# A nanobody on the helices of a LOB domain

The surface this nanobody covers is mostly helical, with a short loop at one edge, and it mixes nonpolar side chains with charged ones. It belongs to a LOB domain-containing protein from fabids.

Target sequence: MSSGRCAACKYLRRKCPSDCIFSPYFPSNNPQRFAYVHKIYGANNVGKILKQVPVYLRTEAANSMHFEAQCRMEDKIVIS

Starting nanobody: QVQLQESGGGLVQAGGSLRLSCTASGRTDSIKAMGWFRQAPGKEREFVATVSFIIDRTDYADSVKGRFTISRDNAKNTVYLQMNSLKPEDTAVYYCAAGPIITRRPGYGVPYWGQGTQVTVSS

Modelled complex:
Amino acid sequence: MSSGRCAACKYLRRKCPSDCIFSPYFPSNNPQRFAYVHKIYGANNVGKILKQVPVYLRTEAANSMHFEAQCRMEDKIVIS
Amino acid sequence: QVQLQESGGGLVQAGGSLRLSCTASGRTDSIKAMGWFRQAPGKEREFVATVSFIIDRTDYADSVKGRFTISRDNAKNTVYLQMNSLKPEDTAVYYCAAGPIITRRPGYGVPYWGQGTQVTVSS
């Protein structure tokens, strides 16, 4: 693995701390997942959502954000 | 574990208004967004409106923008849908949805649903 950073930190071009809020949910082997979510929500909003959702629901929340972002990107591409 | 109770549905003439409400009770620590979907006979359930409590973002289906307004009660896990300028095509069962995130597609990422309230708009 090139840097060991999660997909979010790679995308944002920053260090991936040991307690990175994104790391468990945006692994480096799926960079498109974070790219979609970033475009629709923004990194700050993704972080806020993950931090305020109970830990046991964070995987589901990340999956839901990814699904929503994919759907909205498909709709946006068709429209524009 | 979470119960959603809708109210405010009914019969109204075209051009009229209704206000729906939905209150979440039970273990509401997971409720960080709420929204409304609707299902007309013979159609799939479709997105109407949502509000995120975390980022204060509202979203609306294009078909209801400018006519419907979603709002929340800051003191409760309660949301409202103000429906103005109602049309016969707004006739549907309206469902409250709640969870950590509400997506536009109803079959994914929505862990709690209400039982629905009927809205009928006569011409």
């Amino acid at each position: 693995m090139s840097s060991g950073r999660c997909a979010a930190c790679k995308y944002l071009r920053r260090k991936c701390p040991s307690d990175c809020i994104f790391s468990p949910y945006f692994p480096s082997n799926n960079p498109q997942r974070f790219a979609y979510v970033h475009k629709i929500y923004g990194a700050n909003n993704v972080g806020k959502i993950l931090k305020q959702v109970p830990v046991y629901l964070r995987t589901e929340a990340a999956n839901s954000m990814h699904f929503e972002a994919q759907c909205r990107m498909e709709d946006k591409i068709v429209i524009s | 574990q979470v119960q959603l109770q809708e109210s405010g549905g009914g019969l109204v003439q075209a051009g009229g208004s209704l206000r729906l409400s939905c209150t979440a009770s039970g273990r509401t620590d997971s409720i960080k967004a709420m929204g409304w979907f609707r299902q007309a006979p013979g159609k799939e359930r479709e997105f109407v409106a949502t509000v995120s409590f975390i980022i204060d973002r509202t979203d609306y289906a294009d078909s209801v923008k400018g006519r419907f307004t979603i709002s929340r009660d800051n003191a409760k896990n309660t949301v409202y849908l103000q429906m103005n300028s109602l049309k016969p095509e707004d006739t549907a069962v309206y469902y409250c949805a709640a969870g950590p995130i509400i997506t536009r597609r109803p079959g994914y990422g929505v862990p709690y649903w209400g039982q629905g309230t009927q809205v009928t708009v006569s011409s």

Numbering is sequential along each chain and follows no antibody scheme. All structures and outcomes here are computed, with each design judged at its predicted interface; nothing is measured.

At the start, the binder's CDR2 lays I54 and I55 over the target's N45, K48, I49 and Q52. CDR3 follows the target helix that carries A61, S64, F67 and E68. Each variant makes several replacements in the nanobody and is compared with the baseline, the best design so far.

## The loop edge and its flanking helices

What happens with R27S and S30Y in CDR1, I55Y in CDR2 and P100R in CDR3? The variant ranks far lower, and no reliable complex emerges. The binder's I55 lay against target N45 and I49, and P100 against V53, while the CDR1 residues only grazed the surface. Larger side chains may crowd the close contacts, though no single cause can be picked out.

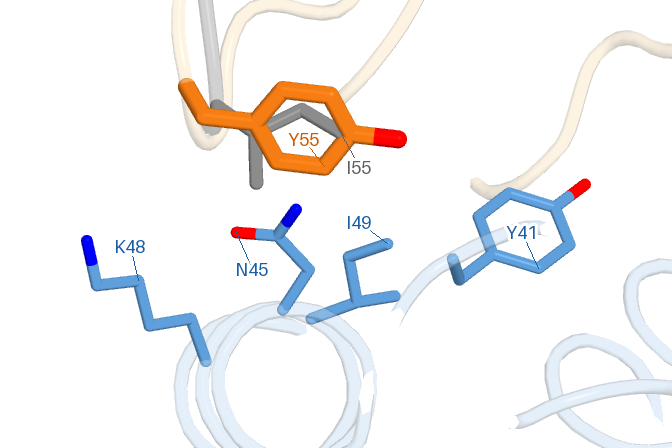
I55Y, laid onto the baseline pose near target Y41, N45, K48 and I49, with the old side chain gray, the new one orange and target residues blue. In every panel, a dashed line is a polar contact in that particular model; a bond that most other predictions lack is treated as absent in the text.

How does CDR3 respond to I101G, R105N, Y108G and P111A? The predicted effect is strongly negative, with the pose left uncertain. I101 covered target I49, A61, S64 and M65, and both R105 and Y108 met F67; P111 had no stable partner. Removing so much side chain at once plausibly leaves too little to seat the loop.

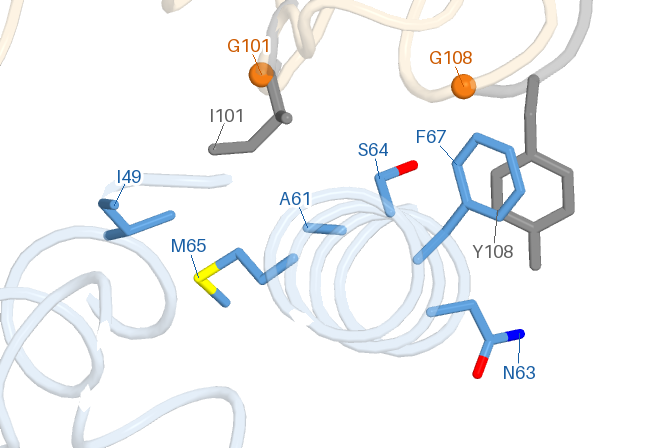
I101G and Y108G, laid onto the baseline pose beside target I49, A61, S64, M65 and F67.

What about K32F in CDR1, with R57A and D59N in CDR2? This variant is predicted to bind better and becomes the baseline. Where lysine barely reached the target, F32 rests on V53 and P54, a nonpolar edge that suits an aromatic ring, while binder P100 leaves V53. R57A gives up a hydrogen bond to the backbone of target I40 but removes a positive charge near target R72. D59N loses its salt bridge to R72. The ring is a plausible source of the gain, but it is not tested alone.

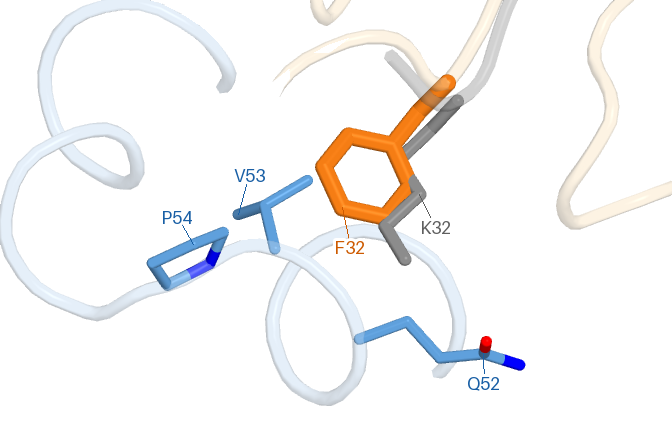
K32F beside target Q52, V53 and P54.

## CDR2 and the helix beneath CDR3

In this baseline, binder R104 forms a salt bridge with target E68, and R105 pairs with E74 and D75.

Where do S30R, I55V, T103I and G109A lead? They rank far lower, without a dependable pose. Valine shortens a side chain that met target N45, K48 and I49. Isoleucine removes the hydroxyl of T103, which sat among target S64, F67 and E68. Either could matter, as could the replacements at the lightly engaged positions 30 and 109.

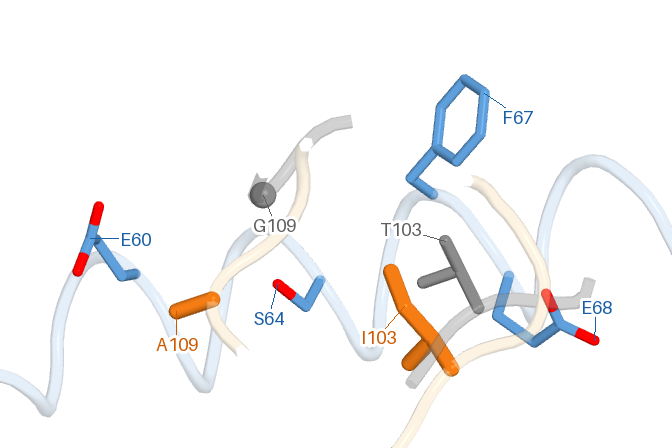
T103I and G109A near target E60, S64, F67 and E68.

What do I54V, N59F and I101L do together? Predicted binding is much worse, and the nanobody has no convincing placement. Both isoleucines touched target I49, while N59 only brushed R72. Valine and leucine keep the nonpolar chemistry, so shape may matter here, unless the new ring at 59 is responsible.

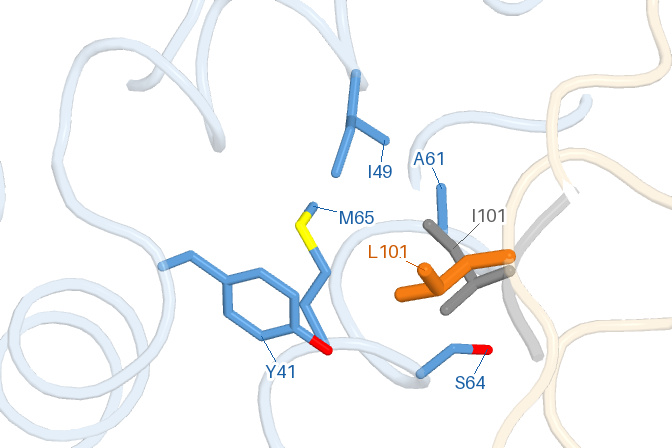
I101L among target Y41, I49, A61, S64 and M65.

Now what of F32T, I54M, R104Y and R105I? The predicted effect is heavily negative, and the pose is unresolved. Neither tyrosine nor isoleucine can replace the arginines' salt bridges to target E68, E74 and D75. The ring on target V53 and P54 also goes, and the side chain over I49 changes shape.

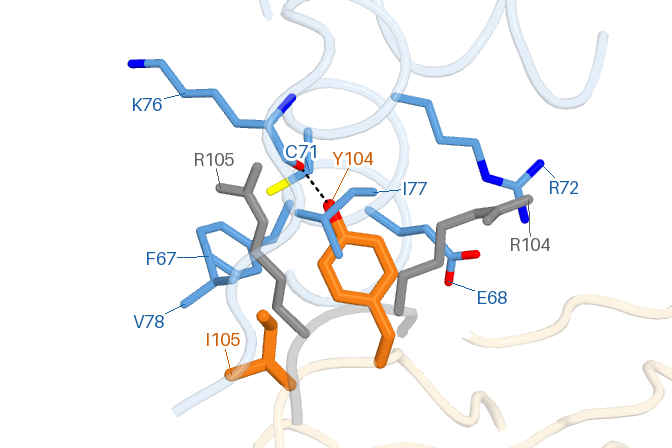
R104Y and R105I near target F67, E68, C71 and R72.

How do S30E, F32Y, I54D and R105Y fare? They fall far down the ranking, with no trustworthy complex to inspect. Aspartate brings a charge where I54 covered the nonpolar target I49, and tyrosine removes one where R105 met E74 and D75. Both look costly, so the added hydroxyl at 32 and the acid at 30 cannot be judged separately.

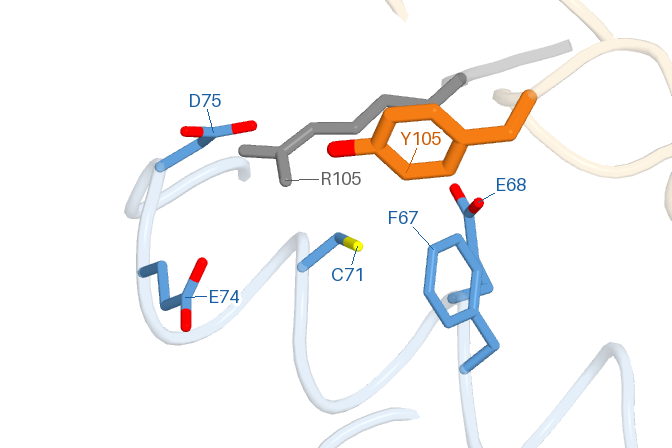
R105Y beside target F67, E68, C71, E74 and D75.

What follows from S30Y, N59D, R105F and Y108R? The variant is predicted to bind worse. Y30 reaches target P54, and D59 restores the salt bridge to R72, though near the like charge of E68. F105 lies against target F67, E68 and C71 but cannot pair with E74 or D75. R108 keeps F67 while losing N63 and S64. Binder R104 also loses its salt bridge, and T103 leaves F67. The new contacts apparently fail to repay these losses.

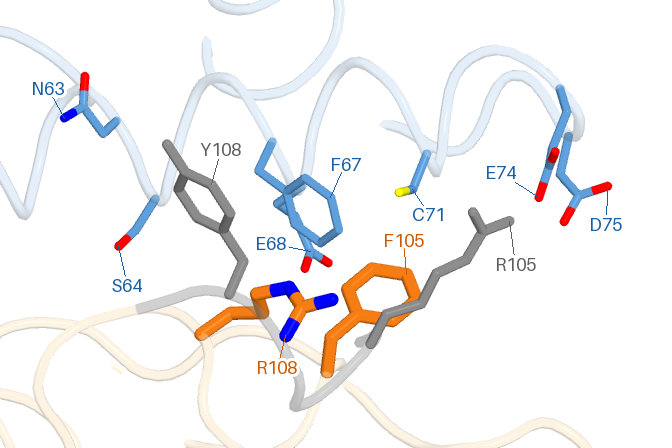
R105F and Y108R along target N63, S64, F67, E68, E74 and D75.

And S30T, I54F and I101A? The variant ranks far below the baseline, its placement uncertain. Position 30 was peripheral, but the other replacements flank target I49. A rigid ring may fit poorly among target K48, I49 and Q52, while alanine probably leaves a gap over A61 and M65.

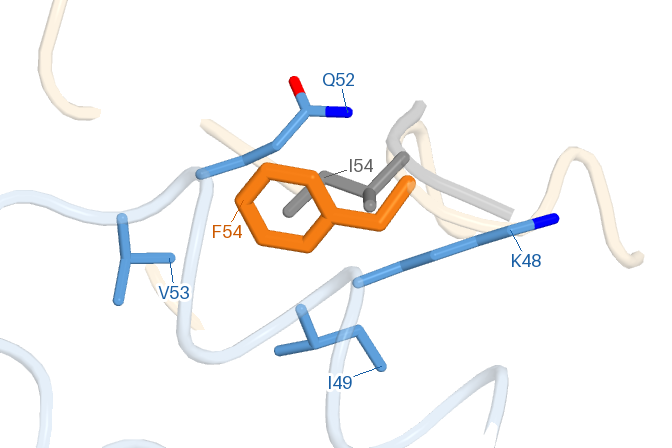
I54F, laid onto the baseline pose beside target K48, I49, Q52 and V53.

## The surface around S64, F67 and E68

What comes of F32L, T103R and Y108R? Predicted binding drops sharply, and no clear pose is found. T103 and Y108 both lay against target S64 and F67, so two long, charged side chains may be hard to house there. Leucine also offers V53 and P54 less surface than the ring did.

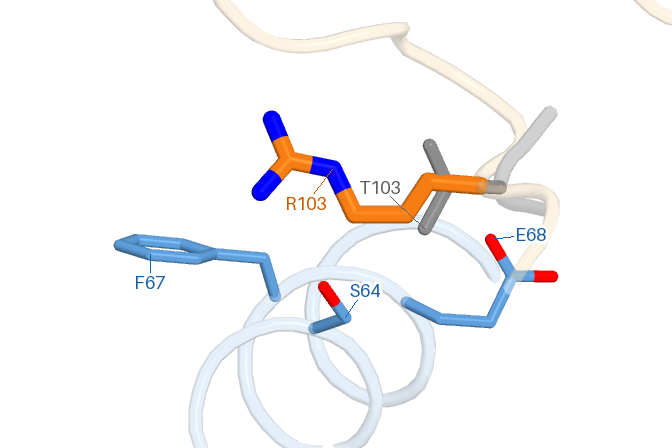
T103R near target S64, F67 and E68.

What is the effect of P100D, R104N and Y108I? It is predicted to be strongly negative, with no settled arrangement of the chains. Aspartate puts a charge where P100 now meets target L57, and asparagine cannot form the salt bridge to E68. Isoleucine also reshapes the contact with target N63, S64 and F67.

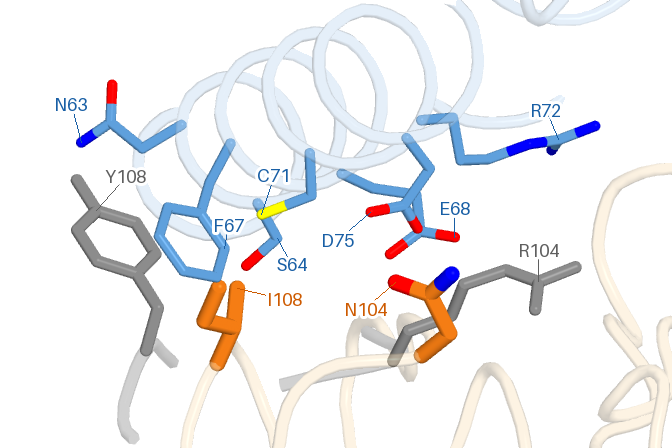
Y108I and R104N, laid onto the baseline pose near target N63, S64, F67, E68 and R72.

How does the nanobody take F32L, I101G and R104Y? It ranks much lower, and its pose shifts. L32 keeps target V53 but loses P54, G101 only skims S64, and Y104 finds no lasting partner. Binder I102 and R105 pick up contacts with target S64, M65 and E68, but CDR2 loses N45, K48 and Q52. Local replacements can thus disturb another loop's contacts.

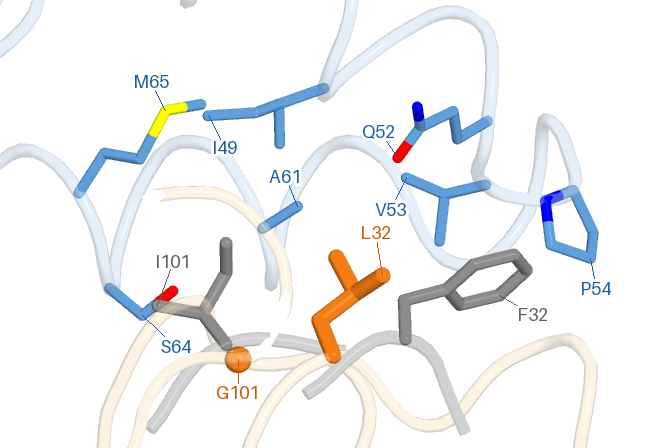
I101G and F32L with target I49, V53, P54, A61, S64 and M65.

What happens when S52L and A57R join I101M and Y108G? The predicted effect is positive, and this variant becomes the baseline. L52 lightly touches target Y41. R57 regains its hydrogen bond to the I40 backbone, despite nearby R72. M101 keeps target A61 and S64 but gives up I49 and M65. G108 trades the tyrosine's contacts for a backbone hydrogen bond to S64, perhaps because glycine lets the loop come closer. Y108G also appeared in a variant that ranked far lower, so the credit belongs to the combination.

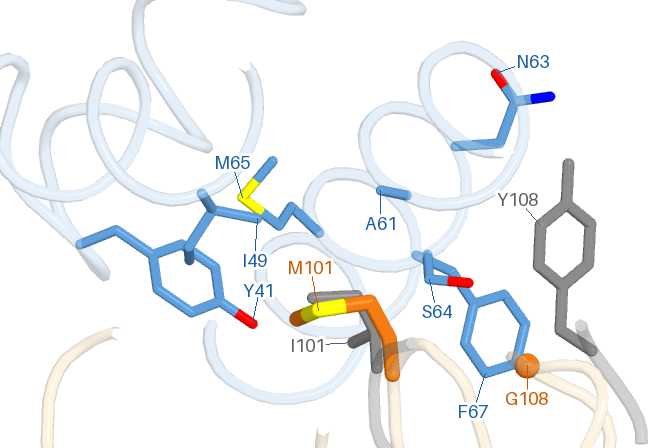
I101M and Y108G near target I49, A61, S64, M65 and F67.

## The I49 patch and the acidic end of the helix

Where do I54V, R105F and G108L leave the design? Far lower in the ranking. V54 keeps the same target partners, and binder M101 even gains Y41 and M65. But F105, while still on target F67 and C71, loses the salt bridges to E74 and D75. L108 loses the hydrogen bond to S64, and T103 leaves F67. The lost polar bonds seem the likelier explanation.

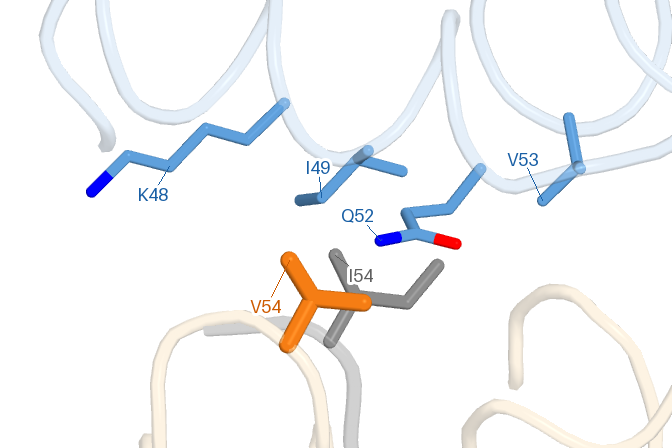
I54V beside target K48, I49, Q52 and V53.

What do S30H, I54L, I55P and R104H bring? The variant is predicted to bind far worse, in a shifted pose. H30 reaches target P54, L54 trades Q52 for N45, and P55 leaves the I49 patch for Y41. H104 hydrogen-bonds to target E68 but forms no salt bridge. Binder F32 slides toward I49 and Q52, P100 leaves L57, and G108 loses its bond to S64. The new contacts apparently do not compensate.

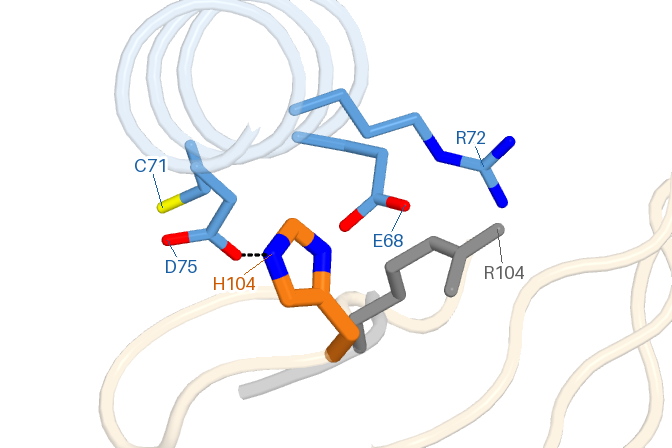
R104H near target E68, C71, R72 and D75.

How about I54Y, R57K, R104K and R105H? Their predicted effect is severely negative, with no credible pose. Lysine keeps the charge but lacks arginine's broad hydrogen-bonding group, which may matter at target I40 and E68. Histidine is shorter and mostly neutral, a doubtful partner for E74 and D75. The tyrosine over I49 could also be the cause.

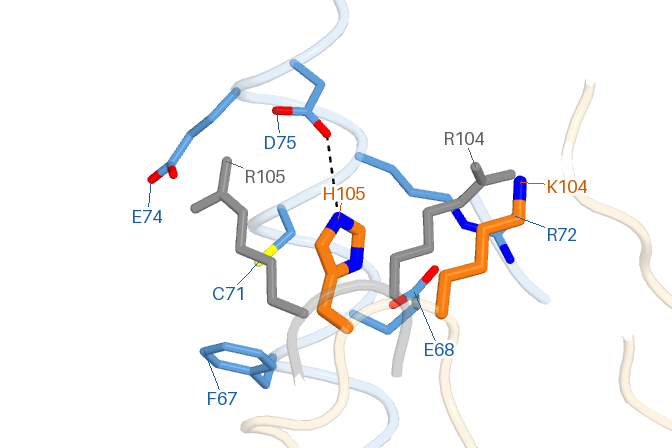
R105H and R104K along target F67, E68, R72, E74 and D75.

What results from I54E, R57W and G109N? The ranking falls steeply, and the complex cannot be placed with confidence. Glutamate might pair with target K48, but it also brings charge against I49. Tryptophan adds bulk where R57 bonded to the I40 backbone. G109 had no regular contact, though replacing it could restrict the loop.

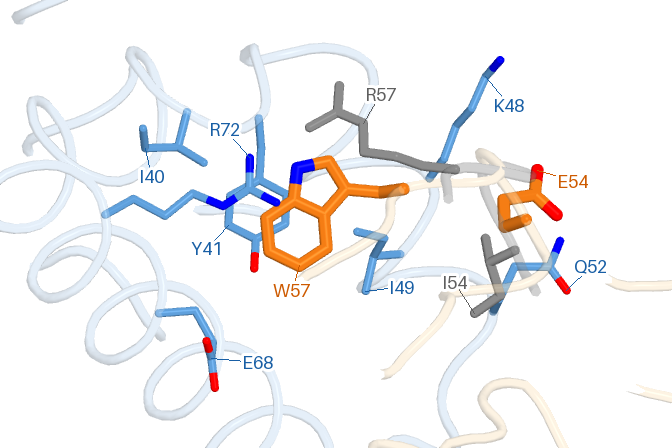
R57W and I54E near target I40, Y41, K48, I49, Q52 and R72.

What changes with S30D, L52I, T103I and R105W? Predicted binding is far worse. D30 gains a hydrogen bond to target Y56 and contact with L57, while I52 only brushes Y41 and I49. I103 loses E68, and binder G108 loses its bond to S64. W105 covers target F67 and C71 without the salt bridges, again suggesting that a ring cannot stand in for this arginine.

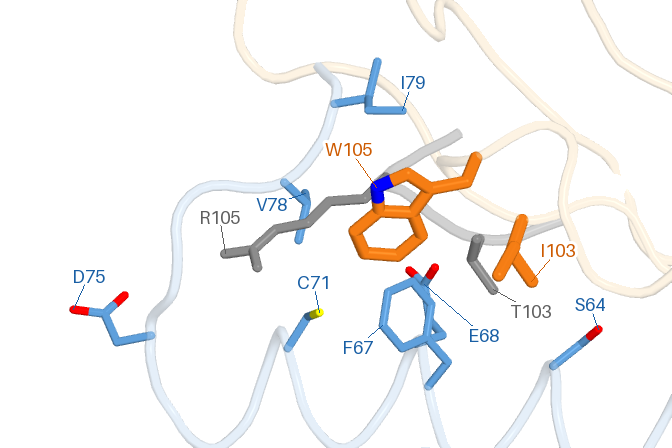
R105W and T103I along target S64, F67, E68, C71 and D75.

What do F32L, P100A, T103V and V110A produce? A much lower rank and a displaced pose. L32 and A100 lose target V53, P54 and L57, V103 barely reaches S64, and G108 loses its hydrogen bond. Position 110 makes no stable contact either way. Trimming several supports together probably loosens the fit.

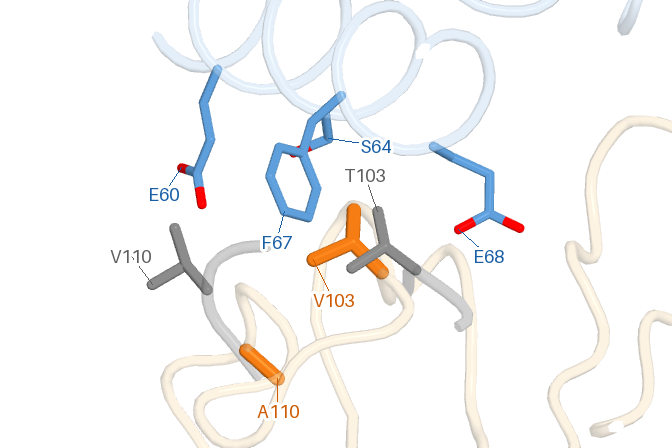
T103V and V110A near target E60, S64, F67 and E68.

## What this surface asks of a binder

The best design carries K32F, S52L, D59N, I101M and Y108G, with R57 restored. It ranks far above the start, although its predicted interface is only moderately confident.

Final nanobody: QVQLQESGGGLVQAGGSLRLSCTASGRTDSIFAMGWFRQAPGKEREFVATVLFIIDRTNYADSVKGRFTISRDNAKNTVYLQMNSLKPEDTAVYYCAAGPMITRRPGGGVPYWGQGTQVTVSS

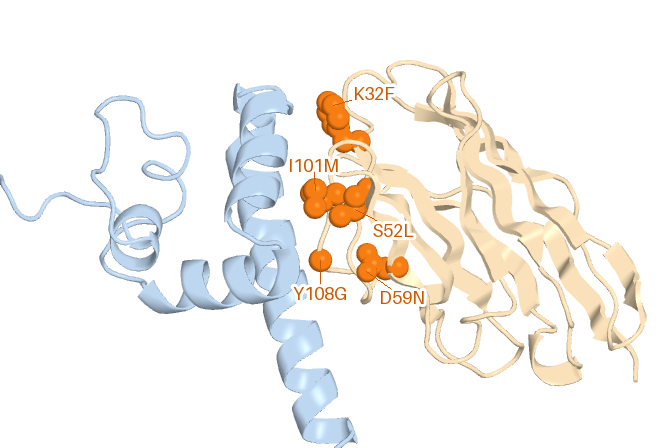
The whole final complex, with the target pale blue, the binder pale orange and side chains that differ from the start as orange spheres.

Because replacements always come in groups, these preferences are inferences. The predictions favor nonpolar cover at one end of the site: binder F32 on target V53 and P54, P100 on L57, and isoleucines at 54 and 55 over I49. Every variant that replaces either isoleucine ranks far lower.

Along the helix beneath CDR3, they favor methionine or isoleucine at 101 over target A61 and S64, and a compact threonine at 103. Glycine at 108, in the final combination, bonds to S64 through its backbone. At the acidic end they favor binder R104 for target E68, and R105, which lies along F67 and C71 and pairs with E74 and D75. Binder R57 adds a bond to the I40 backbone, though an improved design also does without it.

The predictions argue against charge or aromatic bulk at 54, very small residues at 101, and giving up either CDR3 arginine for extra nonpolar contact.